Nanobody variants against UPF0250 protein KDF62_15065

Target, UPF0250 protein KDF62_15065 from Pseudomonadota: MHEESIIEYPCDFPIKIMGKAEQDFARVALGIVKHHAPDFDEATMEIRASKGGNYLSITCTIRATSRRQLDQLYCALTEHPMVSVVL

Starting nanobody, numbered sequentially along the chain: QVQLVESGGGVVQPGRSLRLSCAASGFTLIILQMGWYRQAPGKQRELVARIFIRAGLQNYADSVKGRFTISRDNSKNTMYLQMNSLKPEDTAVYYCAAITLTSVDDLEEYWGQGTQVTVSS

The predicted pose of the binder on its target:
């Protein structure tokens, strides 16, 4: 395990999710986020298209309550074929 | 510009192993994801395995889970694919790919030239 920083919970944790601008990408990413952070307010989700229009960048700031929650969310995001990058 | 060069392909018998390497050079951009893809004649290119660099997480196609392992060395300039228990169905051209961050939330894909893996008796 790699422990380079300590996060104090709960905290506001911004997550950037990027994938190709295909049908349903934003809805799919939101679904995954809400499954792991049910209190996430979807009205606060930020969506930006890339310069060439080929990618969407979605930023969700969640109330992170534990390391386990974040790890599970990151695992679920990276396992989905529509997701190219998670920051 | 980033260049990706694959090596390690060849002809092997079923049940044997190969290790593919992908050397990244000319690297000035932040690499966010690297992966291996394969394409058999007449078929679509498919994901084999990928690493999300910052998250430190790996993802595999179902057809290779338990047989293939993706990794990077400590220098972060070379990615590997260890392919064990090879089957004729694994026969394909294998491509290394990288996704880099450009400005303003934009991504760029880079691809290697491909290396042939042939599994036959």
């Amino acid at each position: 395990m790699h422990e380079e920083s300590i996060i104090e919970y709960p905290c506001d944790f911004p997550i950037k999710i990027m994938g190709k601008a295909e049908q349903d990408f934003a809805r799919v990413a939101l679904g995954i986020v809400k499954h792991h952070a049910p209190d996430f307010d979807e009205a606060t989700m930020e969506i930006r298209a890339s310069k060439g229009g080929n990618y969407l960048s979605i930023t969700c700031t969640i109330r992170a309550t534990s390391r386990r929650q974040l790890d599970q969310l990151y695992c679920a995001l990276t396992e989905h074929p529509m997701v190219s990058v998670v920051l | 510009q980033v260049q990706l060069v694959e090596s390690g392909g060849g002809v092997v018998q079923p049940g044997r192993s190969l290790r593919l390497s992908c050397a990244a050079s000319g690297f000035t951009l932040i690499i966010l994801q690297m992966g291996w893809y394969r394409q058999a004649p007449g078929k679509q290119r498919e994901l084999v395995a990928r690493i999300f660099i910052r998250a430190g997480l790996q993802n595999y196609a179902d057809s290779v889970k338990g047989r293939f392992t993706i990794s990077r060395d400590n220098s972060k300039n070379t990615m590997y694919l260890q392919m064990n228990s090879l089957k004729p169905e694994d026969t394909a051209v294998y491509y290394c790919a990288a996704i880099t961050l450009t400005s303003v939330d934009d991504l760029e894909e880079y691809w290697g030239q491909g290396t042939q893996v042939t599994v036959s008796s």

The structures and binding changes reported here were predicted, not measured.

Trial 1. L107I changed a CDR3 leucine that lay against target M18, Y55 and V85. The mutation left predicted affinity about unchanged, and the starting nanobody remained the parent sequence. Isoleucine reached the same three residues, so one aliphatic side chain apparently stood in for the other.

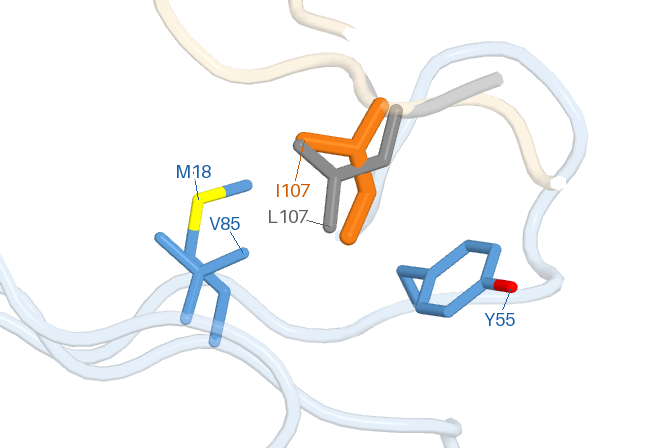
L107I beside target M18, Y55 and V85, with the old side chain in gray, the new one in orange and target residues in blue. Here and below, any dashes link polar atoms that lie close in one sampled model; the discussion ignores those that don't recur across predictions.

Trial 2. R50E/D106Y replaced a CDR2 arginine that hydrogen-bonded to the backbone of target T78, H80 and V83, and a CDR3 aspartate that touched target S50. With the parent sequence as the baseline, the pair sharply lowered predicted affinity and was dropped. The variant could not be placed reliably on the target. Glutamate may have repelled the backbone carbonyls that suited arginine, but the bulky tyrosine could also have been responsible.

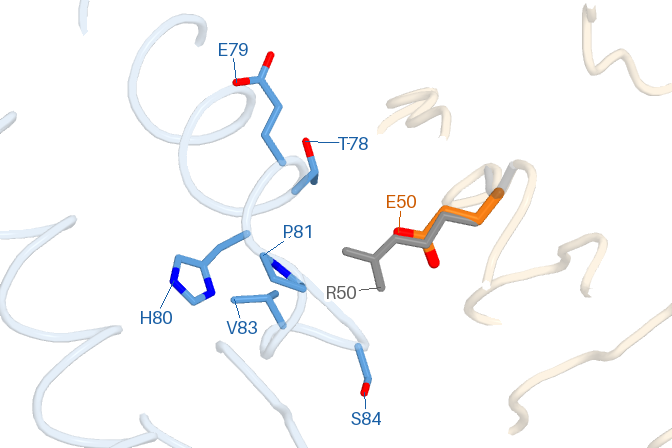
R50E laid onto the parent's pose, near target T78, H80 and V83.

Trial 3. R50N put a short amide in place of the arginine bonded to the backbone of target T78, H80 and V83. Following the mutation, the modelled complex was about equally stable, and the parent sequence stayed. N50 made no lasting contact, but binder N59 gained a hydrogen bond to the target T78 backbone and touched target E79, which may have offset the loss.

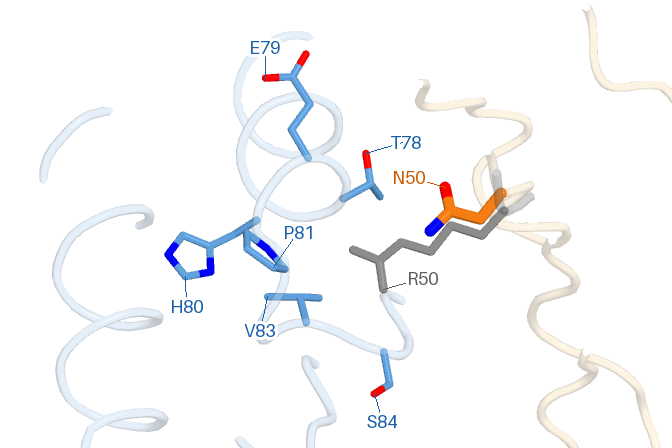
R50N near target T78, E79, H80 and V83.

Trial 4. R50I exchanged the same backbone-bonding arginine for a branched hydrophobic residue. Binding was expected to be weaker than the parent sequence's, and the mutation was dropped. I50 only grazed target T78 and the pose shifted: binder Q33 lost its bond to the target S84 backbone, while binder F52 left target V83 and S84 and met Y74. Since asparagine was tolerated, the cost probably came from isoleucine's shape or lack of polarity more than from losing arginine.

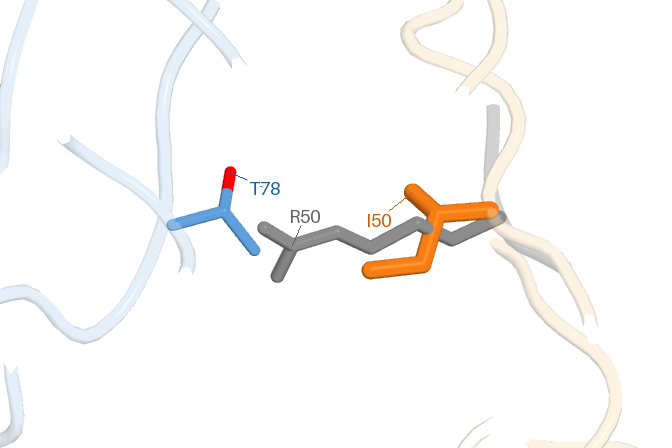
R50I near target T78, with the parent laid onto the new pose.

Trial 5. F52Q altered a CDR2 phenylalanine that rested on target T78, V83, S84 and V85. It greatly lowered the binder's predicted affinity and was not kept. No dependable pose emerged. A flexible, polar amide probably could not replace an aromatic ring on this largely nonpolar patch between helix and strand.

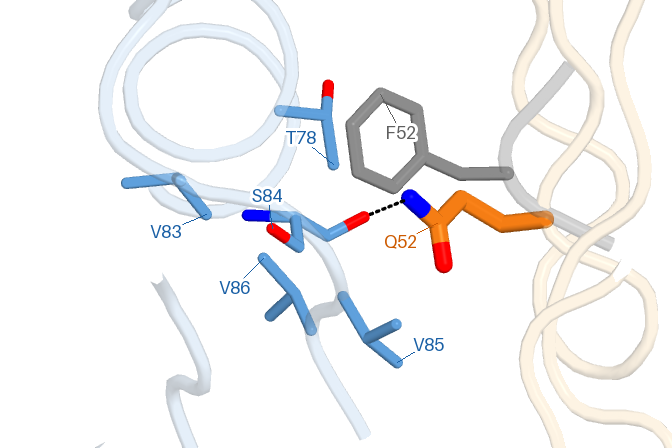
F52Q with target T78 and V83 to V86.

Trial 6. F52S/L107V shortened both that phenylalanine and the CDR3 leucine touching target M18, Y55 and V85. Relative to the parent sequence, computed affinity fell steeply, and the pair was discarded. Again the binding geometry was uncertain. Loss of the ring would fit trial 5, although the valine's share was not separated out.

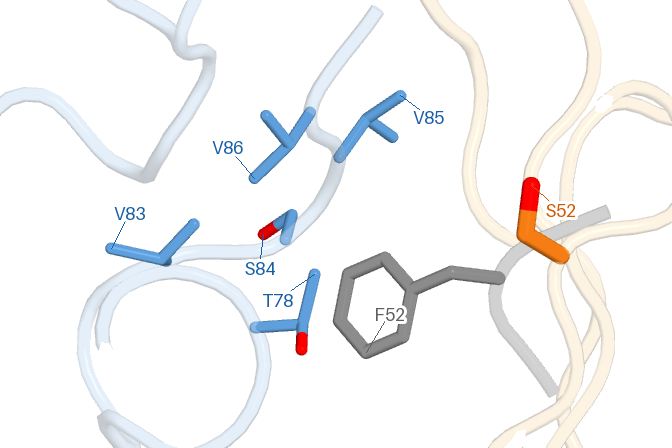
F52S with target T78 and V83 to V86.

Trial 7. I30P replaced a CDR1 isoleucine that had no persistent target contact. Following the mutation, the complex was predicted to be more stable, and this variant became the parent sequence. Proline made no lasting contact either, but in CDR3, L101 met target M18, the V104 backbone bonded to target K16, and D105 touched target R48. Proline restricts the backbone, so it may have acted indirectly by shaping the neighbouring loops.

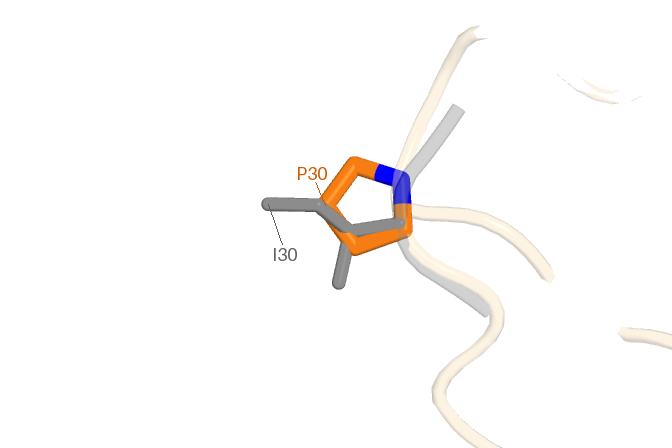
I30P, with no target residue near enough to be drawn.

Trial 8. L32E placed an acid at a CDR1 position where leucine now touched target V85 and L87. Binding was expected to be stronger than the parent sequence's, and the mutation was carried forward with I30P. E32 kept only the contact with target V85, while binder N59 gained a hydrogen bond to the target T78 backbone. Glutamate's methylenes can lie against valine with the charge in solvent, but the local contacts did not explain the gain.

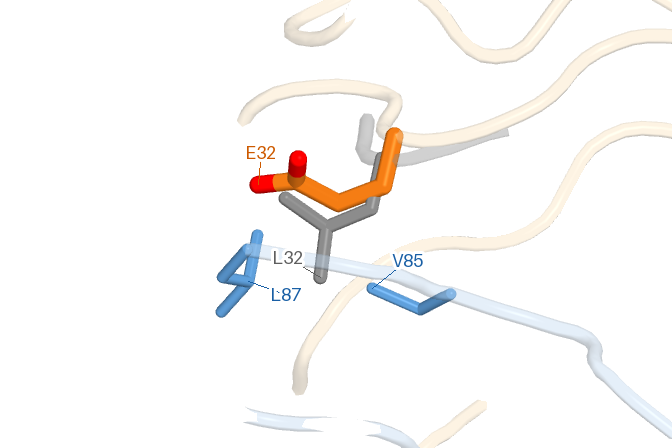
L32E beside target V85 and L87.

Trial 9. L57I/L107I changed two leucines, the first in CDR2 against target Y74, C75 and T78, the second in CDR3 against target M18, Y55 and V85. Together they lowered predicted affinity by a wide margin and were dropped. I57 lost target Y74, I107 lost target V85, and binder F52 came away from target V83 and V85. L107I had been neutral in an earlier parent, so branching near the backbone at position 57 may have fitted the target helix poorly, but L57I was never tried alone.

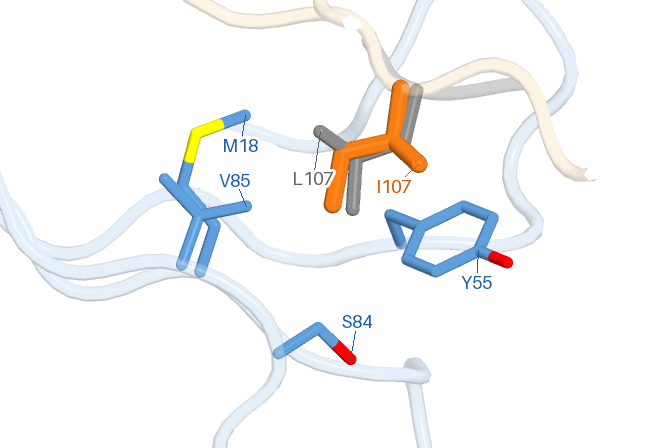
L107I with target M18, Y55, S84 and V85.

Trial 10. R50Y put an aromatic ring where arginine bonded to the backbone of target T78, H80 and V83. Against the parent sequence, predicted affinity stayed near baseline, and arginine was retained. Tyrosine only brushed target T78, and the nanobody adopted a different pose. As in trial 3, the arginine's hydrogen bonds appeared dispensable.

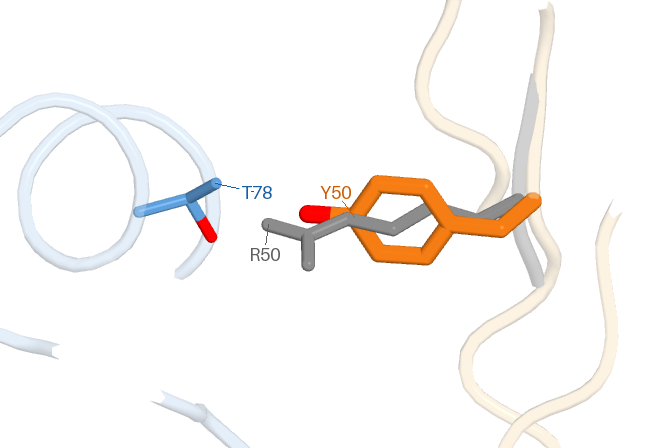
R50Y near target T78, with the parent superposed on the new pose.

Trial 11. L107A cut the leucine touching target M18, Y55 and V85 down to a methyl group. Afterwards the modelled complex was about as stable as before, and the parent sequence stayed. Alanine reached only target Y55, while binder L101 picked up target V85 and binder F52 added target V86. Other residues seemingly made up for the smaller side chain.

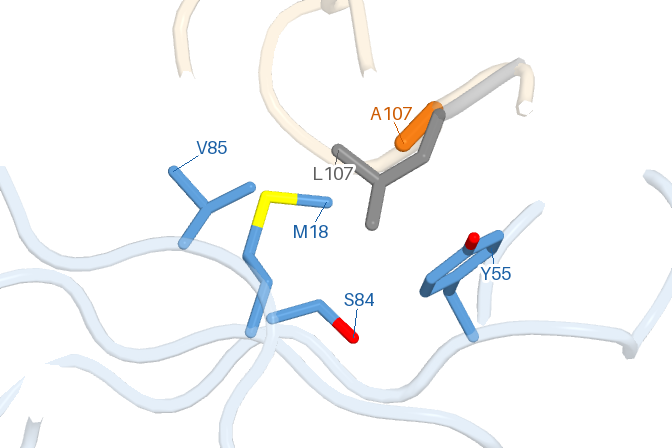
L107A with target M18, Y55, S84 and V85.

Trial 12. N59L replaced the CDR2 asparagine that hydrogen-bonded to the target T78 backbone. Binding was expected to be on par with the parent sequence's, and the mutation was not kept. Leucine leaned on target T78 in a shifted pose. Binder E32 moved from target V85 to L87, binder Q33 switched its bond from the target S84 backbone to that of V86, and binder F52 gained target Y74. Gains and losses probably cancelled.

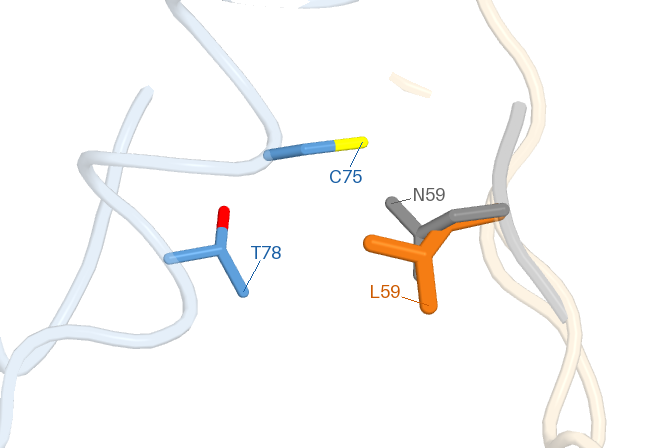
N59L near target C75 and T78, with the parent laid onto the new pose.

Trial 13. R54L changed a CDR2 arginine lying against target L87. The mutation lowered predicted affinity and was dropped. Leucine still touched target L87, so the contacts did not account for the loss. Arginine's reach, charge or hydrogen-bonding ability may have mattered.

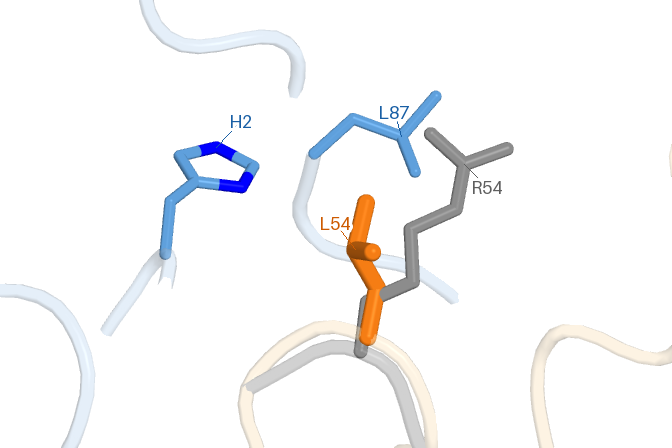
R54L with target H2 and L87.

Trial 14. V104P/E109R altered two CDR3 residues, a valine whose backbone bonded to target K16 and a glutamate in a salt bridge with target K20. With the parent sequence as the baseline, the pair raised predicted affinity, and both mutations were carried forward. P104 kept the backbone bond, while R109 gave up the salt bridge and only skimmed target V85. The pose shifted, bringing binder E32 to target L87 and binder Q33 to the target V86 backbone, and binder R50 now rested on target T78 without bonding to its backbone. A stiffer loop or release from the salt bridge might have favored this arrangement, but neither mutation was tested alone.

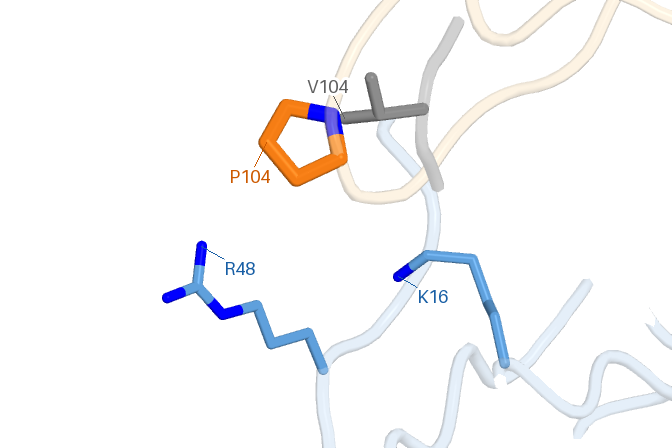
V104P with target K16 and R48.

Trial 15. G56W added a large side chain to a CDR2 glycine whose backbone bonded to target R67. Following the mutation, the computed stability of the complex was about the same, and glycine stayed. Tryptophan preserved the bond and lay along target E4, S5, I6 and I7. This N-terminal stretch may be too mobile for covering it to add much.

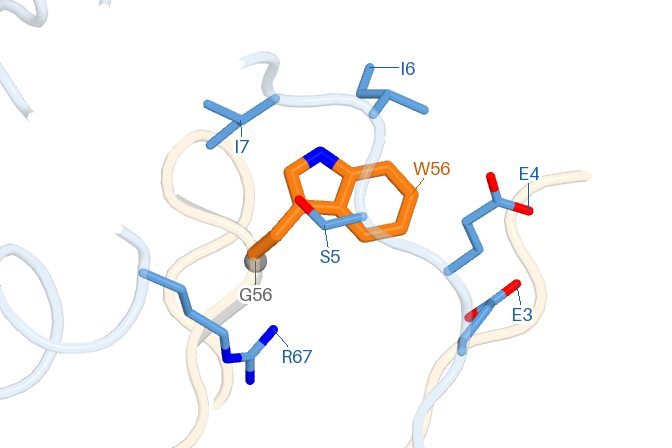
G56W with target E3 to I7 and R67.

Trial 16. L107I was applied to the current parent sequence, in which the leucine touched target M18 and V85. Binding was expected to roughly match the parent's, and leucine was retained. Isoleucine held only target M18, and binder I99 also lost target V85, suggesting that these contacts with the valine contributed little.

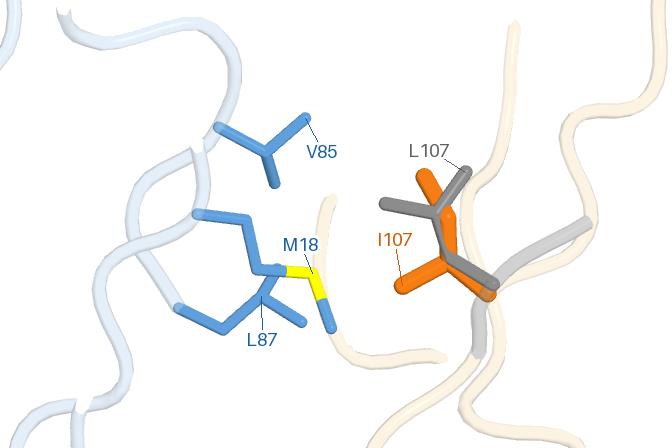
L107I with target M18, V85 and L87.

The best design was the trial 14 variant, which carried I30P/L32E/V104P/E109R and was predicted to bind far more strongly than the starting nanobody: QVQLVESGGGVVQPGRSLRLSCAASGFTLPIEQMGWYRQAPGKQRELVARIFIRAGLQNYADSVKGRFTISRDNSKNTMYLQMNSLKPEDTAVYYCAAITLTSPDDLERYWGQGTQVTVSS

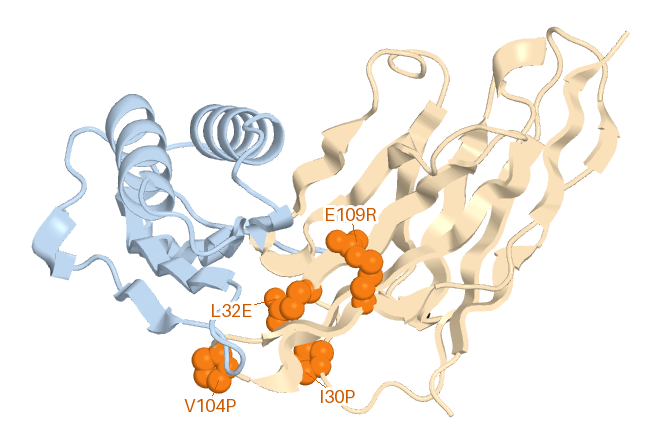
The final complex, with the target in pale blue, the binder in pale orange and the side chains of I30P/L32E/V104P/E109R as orange spheres.

The predictions favored a binder whose CDR2 covered the target's R67 to T78 helix and the adjacent strands. In the confidently modelled final complex, binder F52 lay on target Y74, T78 and V86, and binder L57 on target R67, L70, D71 and Y74. Binder R54 touched target F13 and bonded to the backbone of target P14 and L87. The preferred side chains were an aromatic ring at 52, arginine at 54 and, less certainly, leucine at 57.

Around this core, binder E32, Q33, I99 and L101 engaged the target's V85 to L87 strand, while binder P104, D105 and D106 reached target K16, R48 and K51, respectively. The predictions favored proline at 30, glutamate at 32, and proline at 104 together with arginine at 109. They were largely indifferent to isoleucine or alanine at 107, tryptophan at 56, leucine at 59, and asparagine or tyrosine at 50. They argued against a polar, nonaromatic residue at 52, leucine at 54, isoleucine at 50, and the combinations R50E/D106Y and L57I/L107I.